Researcher: The target is a DUF370 domain-containing protein from a Chloroflexota bacterium.

Target sequence: MVVAQSHNGASELVHVGFGHFLAVDKILALANMSKGTAPIQRLVRDAKKRGNIVDMTTGRKTKTAVITQSGHIVLLAITPEAVAGRVSGRTARESLAEGE

Starting minibinder: MSEEERLEEEKRVAKEKLKILMKKAETSEYPRFFYKHAKRAFKAFKKRGYLSEDEVEKSKKRLKKIRKKIIKAEKEENQ

Predicted starting complex, target first:
Amino acid sequence: MVVAQSHNGASELVHVGFGHFLAVDKILALANMSKGTAPIQRLVRDAKKRGNIVDMTTGRKTKTAVITQSGHIVLLAITPEAVAGRVSGRTARESLAEGE
Amino acid sequence: MSEEERLEEEKRVAKEKLKILMKKAETSEYPRFFYKHAKRAFKAFKKRGYLSEDEVEKSKKRLKKIRKKIIKAEKEENQ
Repeated sequence: MVVAQSHNGASELVHVGFGHFLAVDKILALANMSKGTAPIQRLVRDAKKRGNIVDMTTGRKTKTAVITQSGHIVLLAITPEAVAGRVSGRTARESLAEGE
Repeated sequence: MSEEERLEEEKRVAKEKLKILMKKAETSEYPRFFYKHAKRAFKAFKKRGYLSEDEVEKSKKRLKKIRKKIIKAEKEENQ
């Protein structure tokens, strides 16, 4: 499981594939949909029933479900590791640039 | 915004996320999922120095209560 936290705070966006971006501060949790357990599948199904799904997969296989602060679930076609890496790498790279 | 102000805002956002995760672990139908995320967030924020000693103690107590509730609920499902 991956904790998403921006190093630079609330306004940063992370590219989550295929031209879609998410505000890092809105990310609470990342669930692996390729290896999702029954509770994760149920969580996504229930959000779908409530109309709380934002599909950013562009028709590709869903690999990640992002649980957001609002309660919406964002579906992504990139892996949770890719999201976490972009959040971590972006934050680290930005901190180094600002320090110089 | 000064570097000190930026750090304080980052700490504020981190603490808010931790509170939301713990609340979801207490109230949602998916308590183990949110508990795992809350515990991971707590460990990371503690390591980064984002939490005061009082906040660490309060979060530890709250997380322990959540874990006990989850374990109790899982025992009742097995009966």

Where is the site?

Modeller: It spans the target's N-terminal loop, the helical Val24 and Asp25, strands around Leu28 and Ile67, and the helix bearing Pro39 to Asp46. All structures and binding outcomes here are computed, not measured.

Researcher: In the binder, do glutamate 10 to alanine, glutamate 16 to arginine, glutamate 29 to asparagine and histidine 37 to tyrosine improve, impair or maintain binding?

Modeller: They are predicted to improve it, making this the running best. The start has no reliable placement. Now Tyr37 rests on target Ala29 and hydrogen-bonds to Leu30's backbone, Arg16 bonds to target Gln69, and Asn29 makes a backbone hydrogen bond with target Arg42. Ala10 has no lasting contact. No replacement can be credited alone.

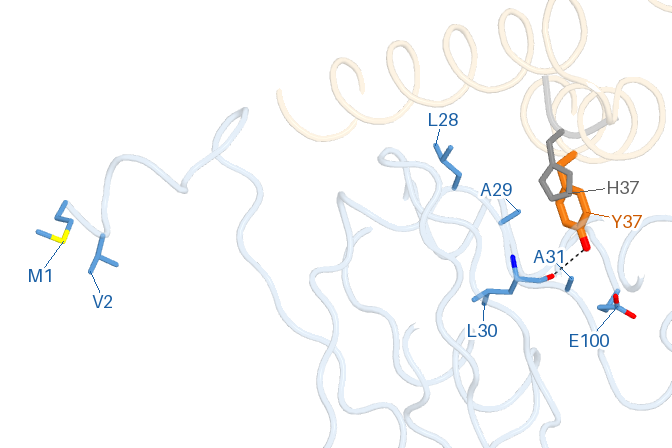
Histidine 37 to tyrosine near target Ala29 and Leu30, with the old side chain gray, the new orange and target residues blue. Dashes in these pictures mark polar contacts in a single prediction; some don't hold up in repeat predictions, and the text doesn't count them.

Researcher: Can alanine 14 to proline with isoleucine 20 to glutamate out-bind the running best?

Modeller: No, it is predicted to fall short, with no dependable pose. Ile20 lies against target Leu28 and Gln69, where a charge may be unwelcome. Ala14 makes no steady contact, but proline could disrupt its helix.

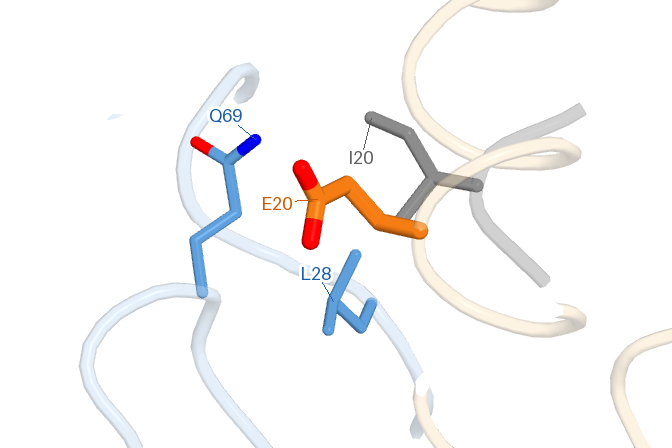
Isoleucine 20 to glutamate beside target Leu28 and Gln69.

Researcher: What's the verdict on isoleucine 20 to phenylalanine?

Modeller: Unfavourable, with far weaker predicted binding and uncertain docking. Being hydrophobic seems insufficient: the ring may not fit where isoleucine meets target Leu28 and Gln69.

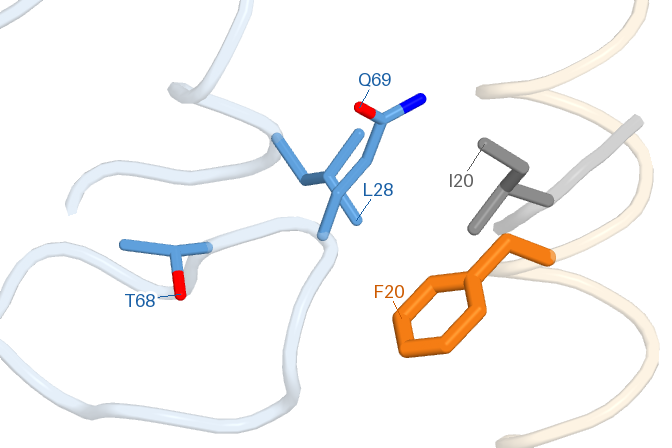
Isoleucine 20 to phenylalanine near target Leu28, Thr68 and Gln69.

Researcher: Estimate the effect of alanine 10 to histidine, lysine 17 to valine, tyrosine 30 to aspartate and arginine 48 to glutamate.

Modeller: They are expected to impair binding greatly, leaving no convincing pose. Valine cannot reproduce Lys17's hydrogen bonds to the target backbone at Val24 and Ile27. Tyr30 bonds to target Asp46, which aspartate could repel. Ala10 and Arg48 offer little or no contact, though the causes aren't separated.

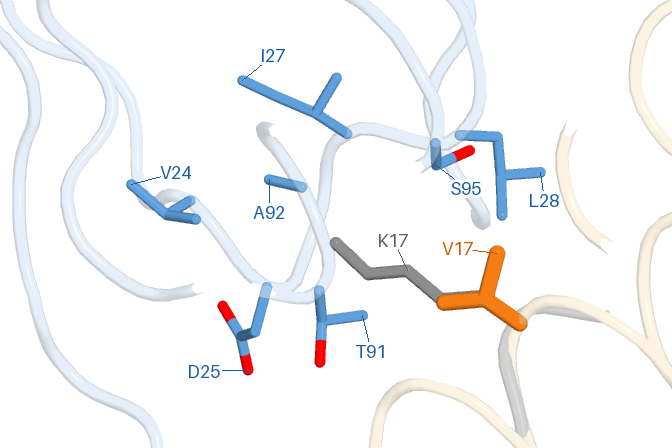
Lysine 17 to valine, overlaid on the earlier pose, near target Val24, Asp25 and Ile27.

Researcher: Can arginine 16 to glutamine beat the running best?

Modeller: No, the prediction is roughly a tie, so arginine stays. Its hydrogen bond to target Gln69 goes and the pose shifts, suggesting that bond is dispensable.

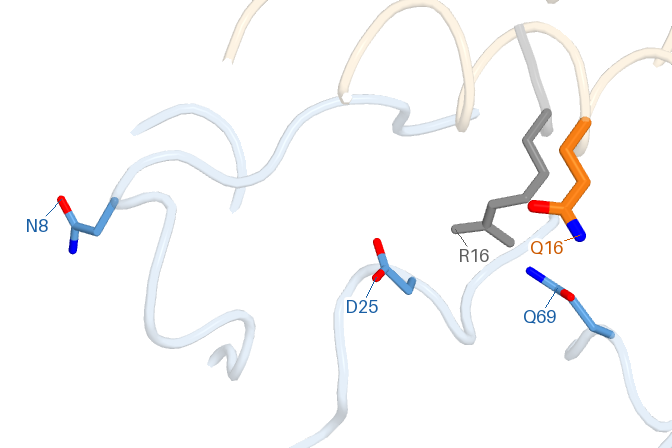
Arginine 16 to glutamine near target Asp25 and Gln69.

Researcher: What's the verdict on phenylalanine 33 to leucine?

Modeller: Favourable: predicted binding improves, and leucine is kept. Phenylalanine touches target Ala31, Ile40, Leu43 and Ile67, while leucine meets Pro39 and Ile40. The smaller hydrophobe may let the binder settle better. As the pose shifts, Val13 reaches target Ala10 and Lys17 bonds to target Gln5 and Ala4's backbone, although Tyr37 loses its bond to target Leu30.

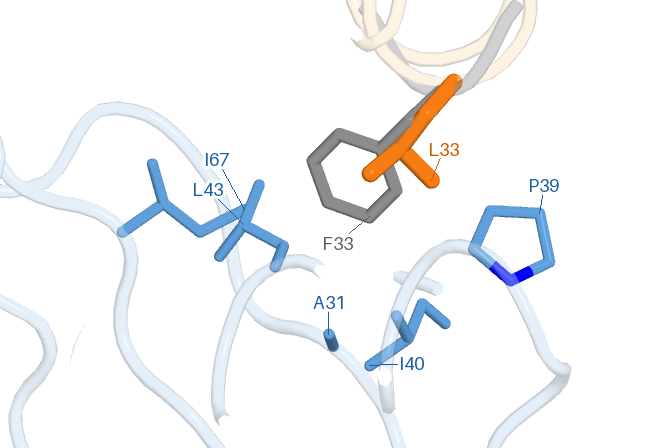
Phenylalanine 33 to leucine among target Pro39, Ile40 and Leu43.

Researcher: Do alanine 44 to leucine and arginine 48 to glutamate improve, impair or maintain binding?

Modeller: They are predicted to improve it, and both carry forward. Leucine reaches target Ala4, where alanine had no steady contact. Arg48's bond to the backbone of target Gln5 disappears, as do Lys17's new bonds. Added nonpolar contact may outweigh those losses, but the trial isolates neither replacement.

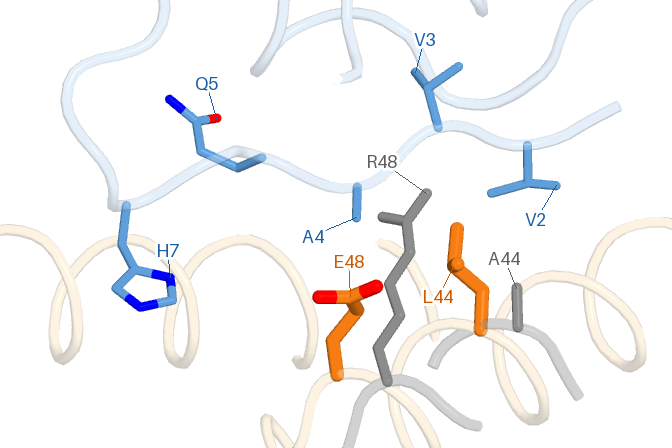
Alanine 44 to leucine and arginine 48 to glutamate near target Ala4 and Gln5.

Researcher: Can glutamate 48 to asparagine out-bind the running best?

Modeller: No, its modelled binding is weaker. Neither side chain holds the target, and the mixed changes around target Met1 and Gln5 don't explain the result.

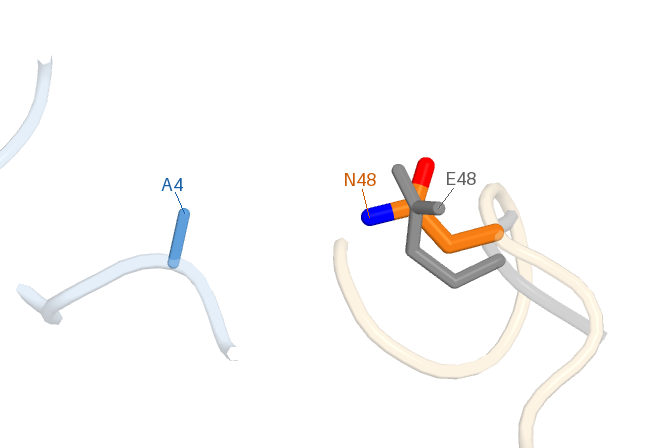
Glutamate 48 to asparagine near target Ala4.

Researcher: What's the verdict on valine 13 to glutamine?

Modeller: Unfavourable, with weaker predicted binding. Valine sits against target Gln5 and Asp25. Glutamine adds hydrogen bonds to target Gln5 and Gly9's backbone, but binder Ala10 and Leu44 lose their packing on that loop. The new bonds may come at the expense of fit.

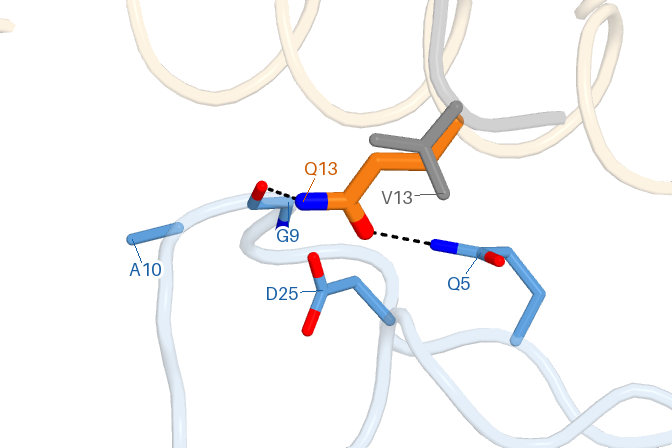
Valine 13 to glutamine near target Gln5, Gly9 and Asp25.

Researcher: Estimate the effect of tyrosine 37 to glutamine.

Modeller: It is expected to impair binding severely, with no reliable placement. The ring covers target Val2, Ala29 and Ile67, a hydrophobic patch that flexible, polar glutamine probably covers poorly.

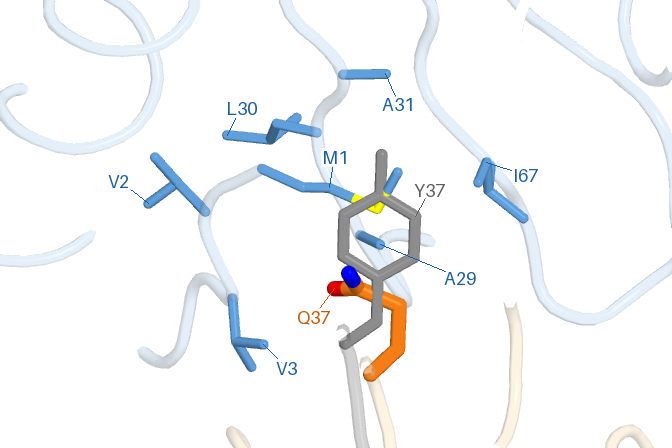
Tyrosine 37 to glutamine among target Val2, Ala29 and Ile67.

Researcher: Can leucine 7 to valine with tyrosine 50 to phenylalanine beat the running best?

Modeller: No, it is predicted to fall short. The shorter valine loses leucine's contact with target His7. Phenylalanine touches target Gln5 and His7 but lacks the hydroxyl for tyrosine's hydrogen bonds to them. Either loss could matter.

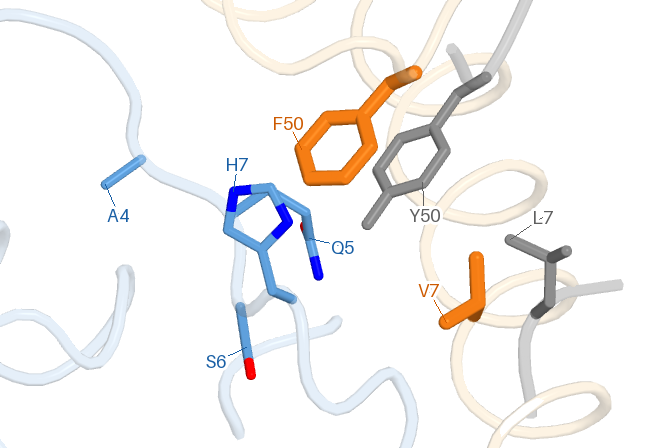
Tyrosine 50 to phenylalanine and leucine 7 to valine near target Gln5 and His7.

Researcher: What's the verdict on glutamate 48 to histidine with tyrosine 50 to glycine?

Modeller: Unfavourable, with much weaker computed binding. Position 48 still has no steady contact, while glycine gives up Tyr50's bonds and may loosen the binder's loop. Val13 also leaves target Asp25, and Leu44 leaves target Ala4.

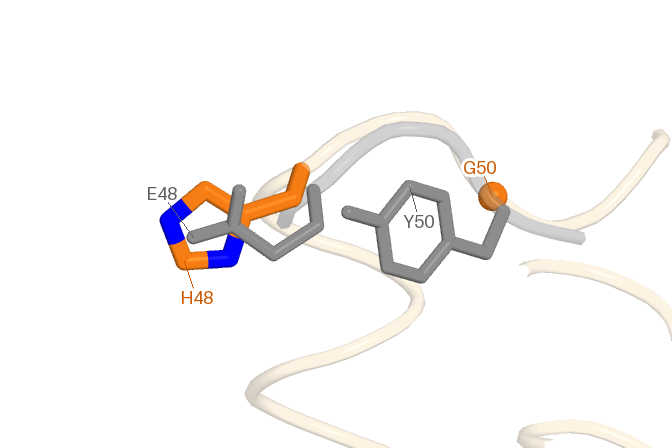
Tyrosine 50 to glycine and glutamate 48 to histidine, with the old binder laid onto the new pose.

Researcher: Do tyrosine 30 to lysine and phenylalanine 34 to methionine improve, impair or maintain binding?

Modeller: They are predicted to impair it greatly, and docking becomes uncertain. Tyr30 lies along target Arg42 and Leu43 and bonds to Asp46, while Phe34 touches target Leu43 and Ile67. Flexible chains may substitute poorly for these rings, though their separate effects are unknown.

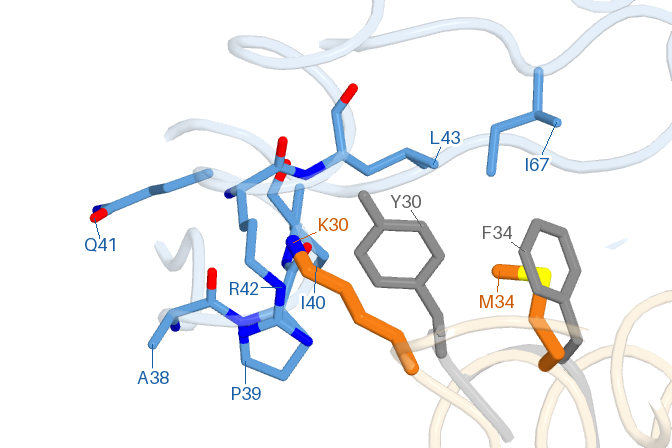
Tyrosine 30 to lysine and phenylalanine 34 to methionine, overlaid on the earlier pose, near target Arg42, Leu43 and Ile67.

Researcher: Can glutamate 48 to lysine out-bind the running best?

Modeller: No, predicted binding is about level, so glutamate stays. Lysine touches target Ala4 and Leu44 gains target Val2, yet neither those contacts nor the reversed charge seems to matter much.

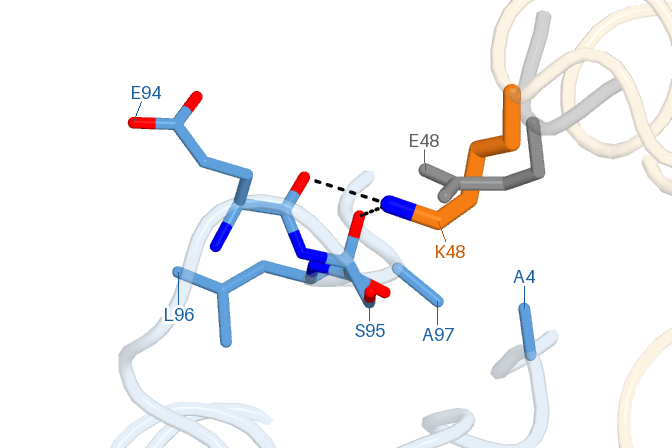
Glutamate 48 to lysine near target Ala4 and Glu94.

Researcher: What's the verdict on lysine 24 to arginine?

Modeller: Favourable: modelled binding improves, giving a new running best. Lysine rests on target Leu28, whereas arginine hydrogen-bonds to the target backbone at Thr68 and Gln69. Its broad guanidinium group plausibly bridges the neighbouring carbonyls.

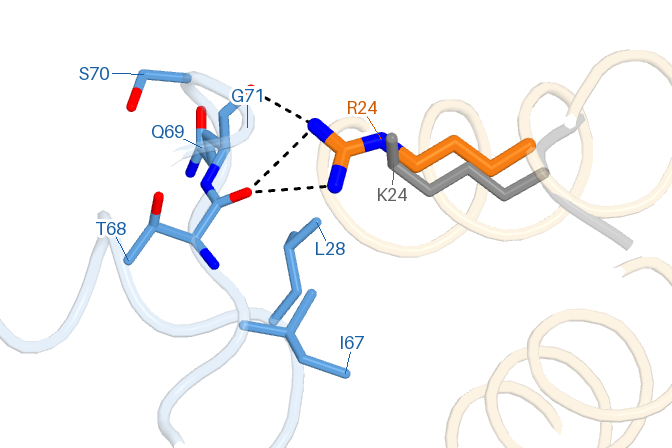
Lysine 24 to arginine near target Leu28, Thr68 and Gln69.

Researcher: Estimate the effect of leucine 7 to isoleucine, arginine 16 to glutamine, asparagine 29 to leucine and leucine 33 to valine.

Modeller: They are expected to impair binding sharply. The hydrogen bonds of Arg16 to target Gln69, Asn29 to target Arg42 and Tyr50 to target Gln5 vanish, as does Leu7's faint contact with target His7. Val33 packs against target Pro39, Ile40 and Leu43, which leucine now only grazes, but apparently cannot compensate. No single cause is isolated.

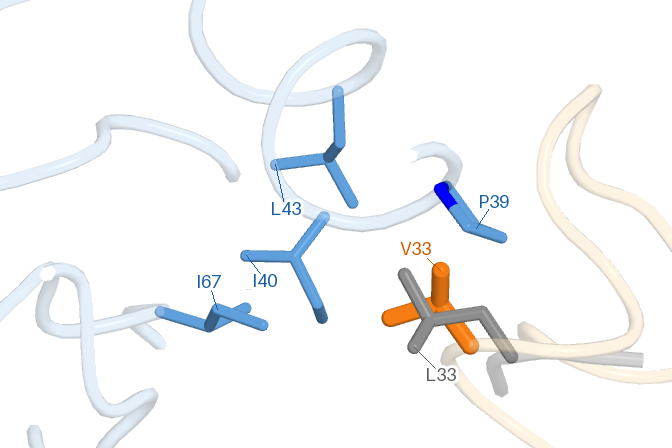
Leucine 33 to valine among target Pro39, Ile40 and Leu43.

Researcher: Can lysine 17 to serine with leucine 21 to lysine beat the running best?

Modeller: No, it is predicted to fall far short, without a trustworthy pose. Both original residues press on target Leu28. Serine is probably too short to reach the target backbone at Val24 and Ile27, and Lys21 would put charge against a nonpolar surface.

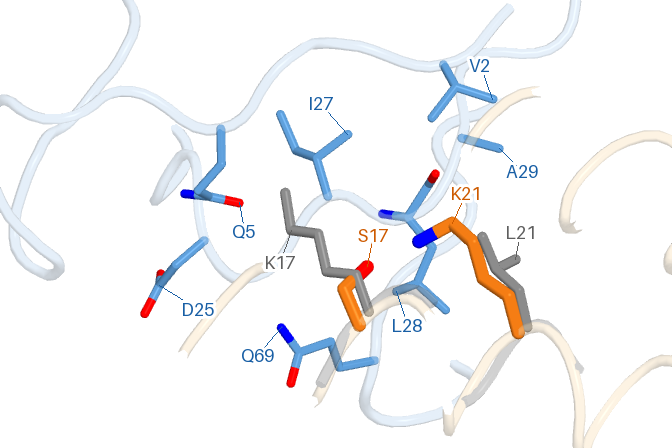
Lysine 17 to serine and leucine 21 to lysine, overlaid on the earlier pose, near target Ile27 and Leu28.

Researcher: What's the verdict on glutamate 9 to tyrosine with arginine 40 to glutamine?

Modeller: Favourable: predicted binding improves, and both are kept. Glu9 touches target Ala10, whereas tyrosine lies against target Gln5 and Asp25 and donates a hydrogen bond to that aspartate, which charged glutamate cannot. Binder Arg6 gains a bond to target His7's backbone. Position 40 meets target Val2 either way, but its share of the gain is unknown.

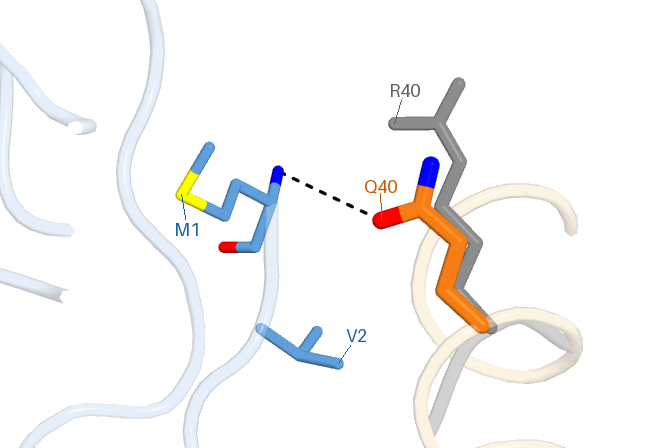
Arginine 40 to glutamine beside target Met1 and Val2.

Researcher: Do arginine 24 to alanine, tyrosine 37 to aspartate, phenylalanine 45 to methionine and glutamate 48 to serine improve, impair or maintain binding?

Modeller: They are predicted to impair it greatly, leaving no reliable pose. Alanine cannot make Arg24's bonds to the target backbone, and aspartate would bring charge to Tyr37's hydrophobic patch. Phe45 contacts target Ala4 and Glu48 brushes it, so those replacements may contribute too.

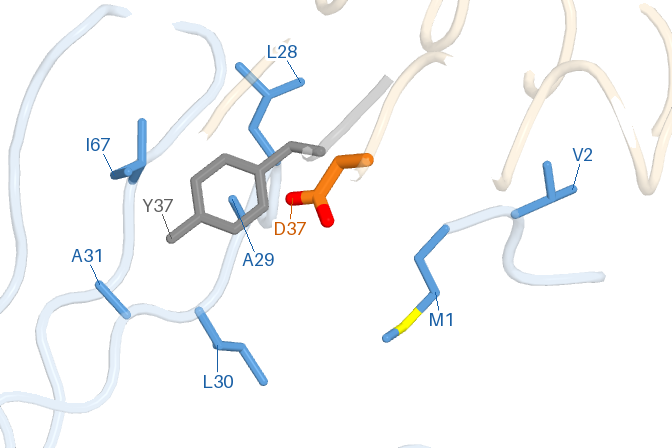
Tyrosine 37 to aspartate among target Val2, Ala29 and Ile67.

Researcher: Which design is best overall?

Modeller: The one carrying Tyr9, Ala10, Arg16, Arg24, Asn29, Leu33, Tyr37, Gln40, Leu44 and Glu48. It is predicted to bind far better than the start, with a confidently modelled interface.

Its sequence: MSEEERLEYAKRVAKRKLKILMKRAETSNYPRLFYKYAKQAFKLFKKEGYLSEDEVEKSKKRLKKIRKKIIKAEKEENQ

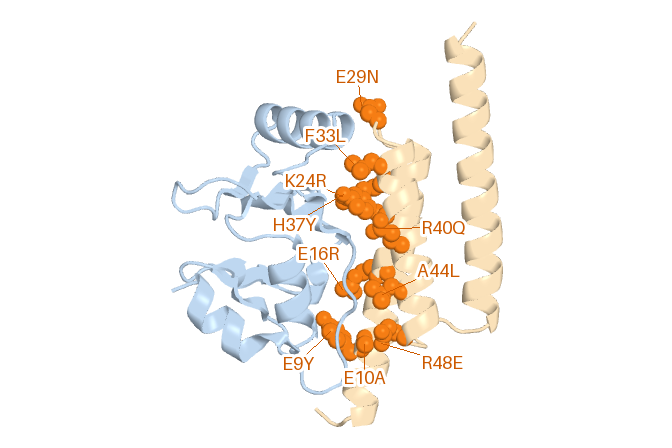
The final complex, with the target pale blue, the binder pale orange and side chains differing from the start as orange spheres.

Researcher: What does this target want from a binder?

Modeller: The predictions favour a hydrophobic centre: aromatic Tyr37 over target Val2, Ala29 and Ile67, aliphatic Ile20 against target Leu28, and leucine rather than phenylalanine at binder position 33, beside target Ile40. They also favour long hydrogen-bond donors that reach the target backbone, namely Arg24 and probably Lys17, and compact Val13 against target Gln5 and Asp25.

Combined replacements give less direct support to the binder's nonpolar Leu21, Phe34 and Leu44, and to Tyr9, Tyr30 and Tyr50, which pack while bonding to target Asp25, Asp46 and His7 respectively.

The predictions argue against losing the ring at binder position 37, enlarging position 20, placing asparagine at 48 and, less certainly, adding charge to the hydrophobic centre. Extra hydrogen bonds need not help when existing packing is lost.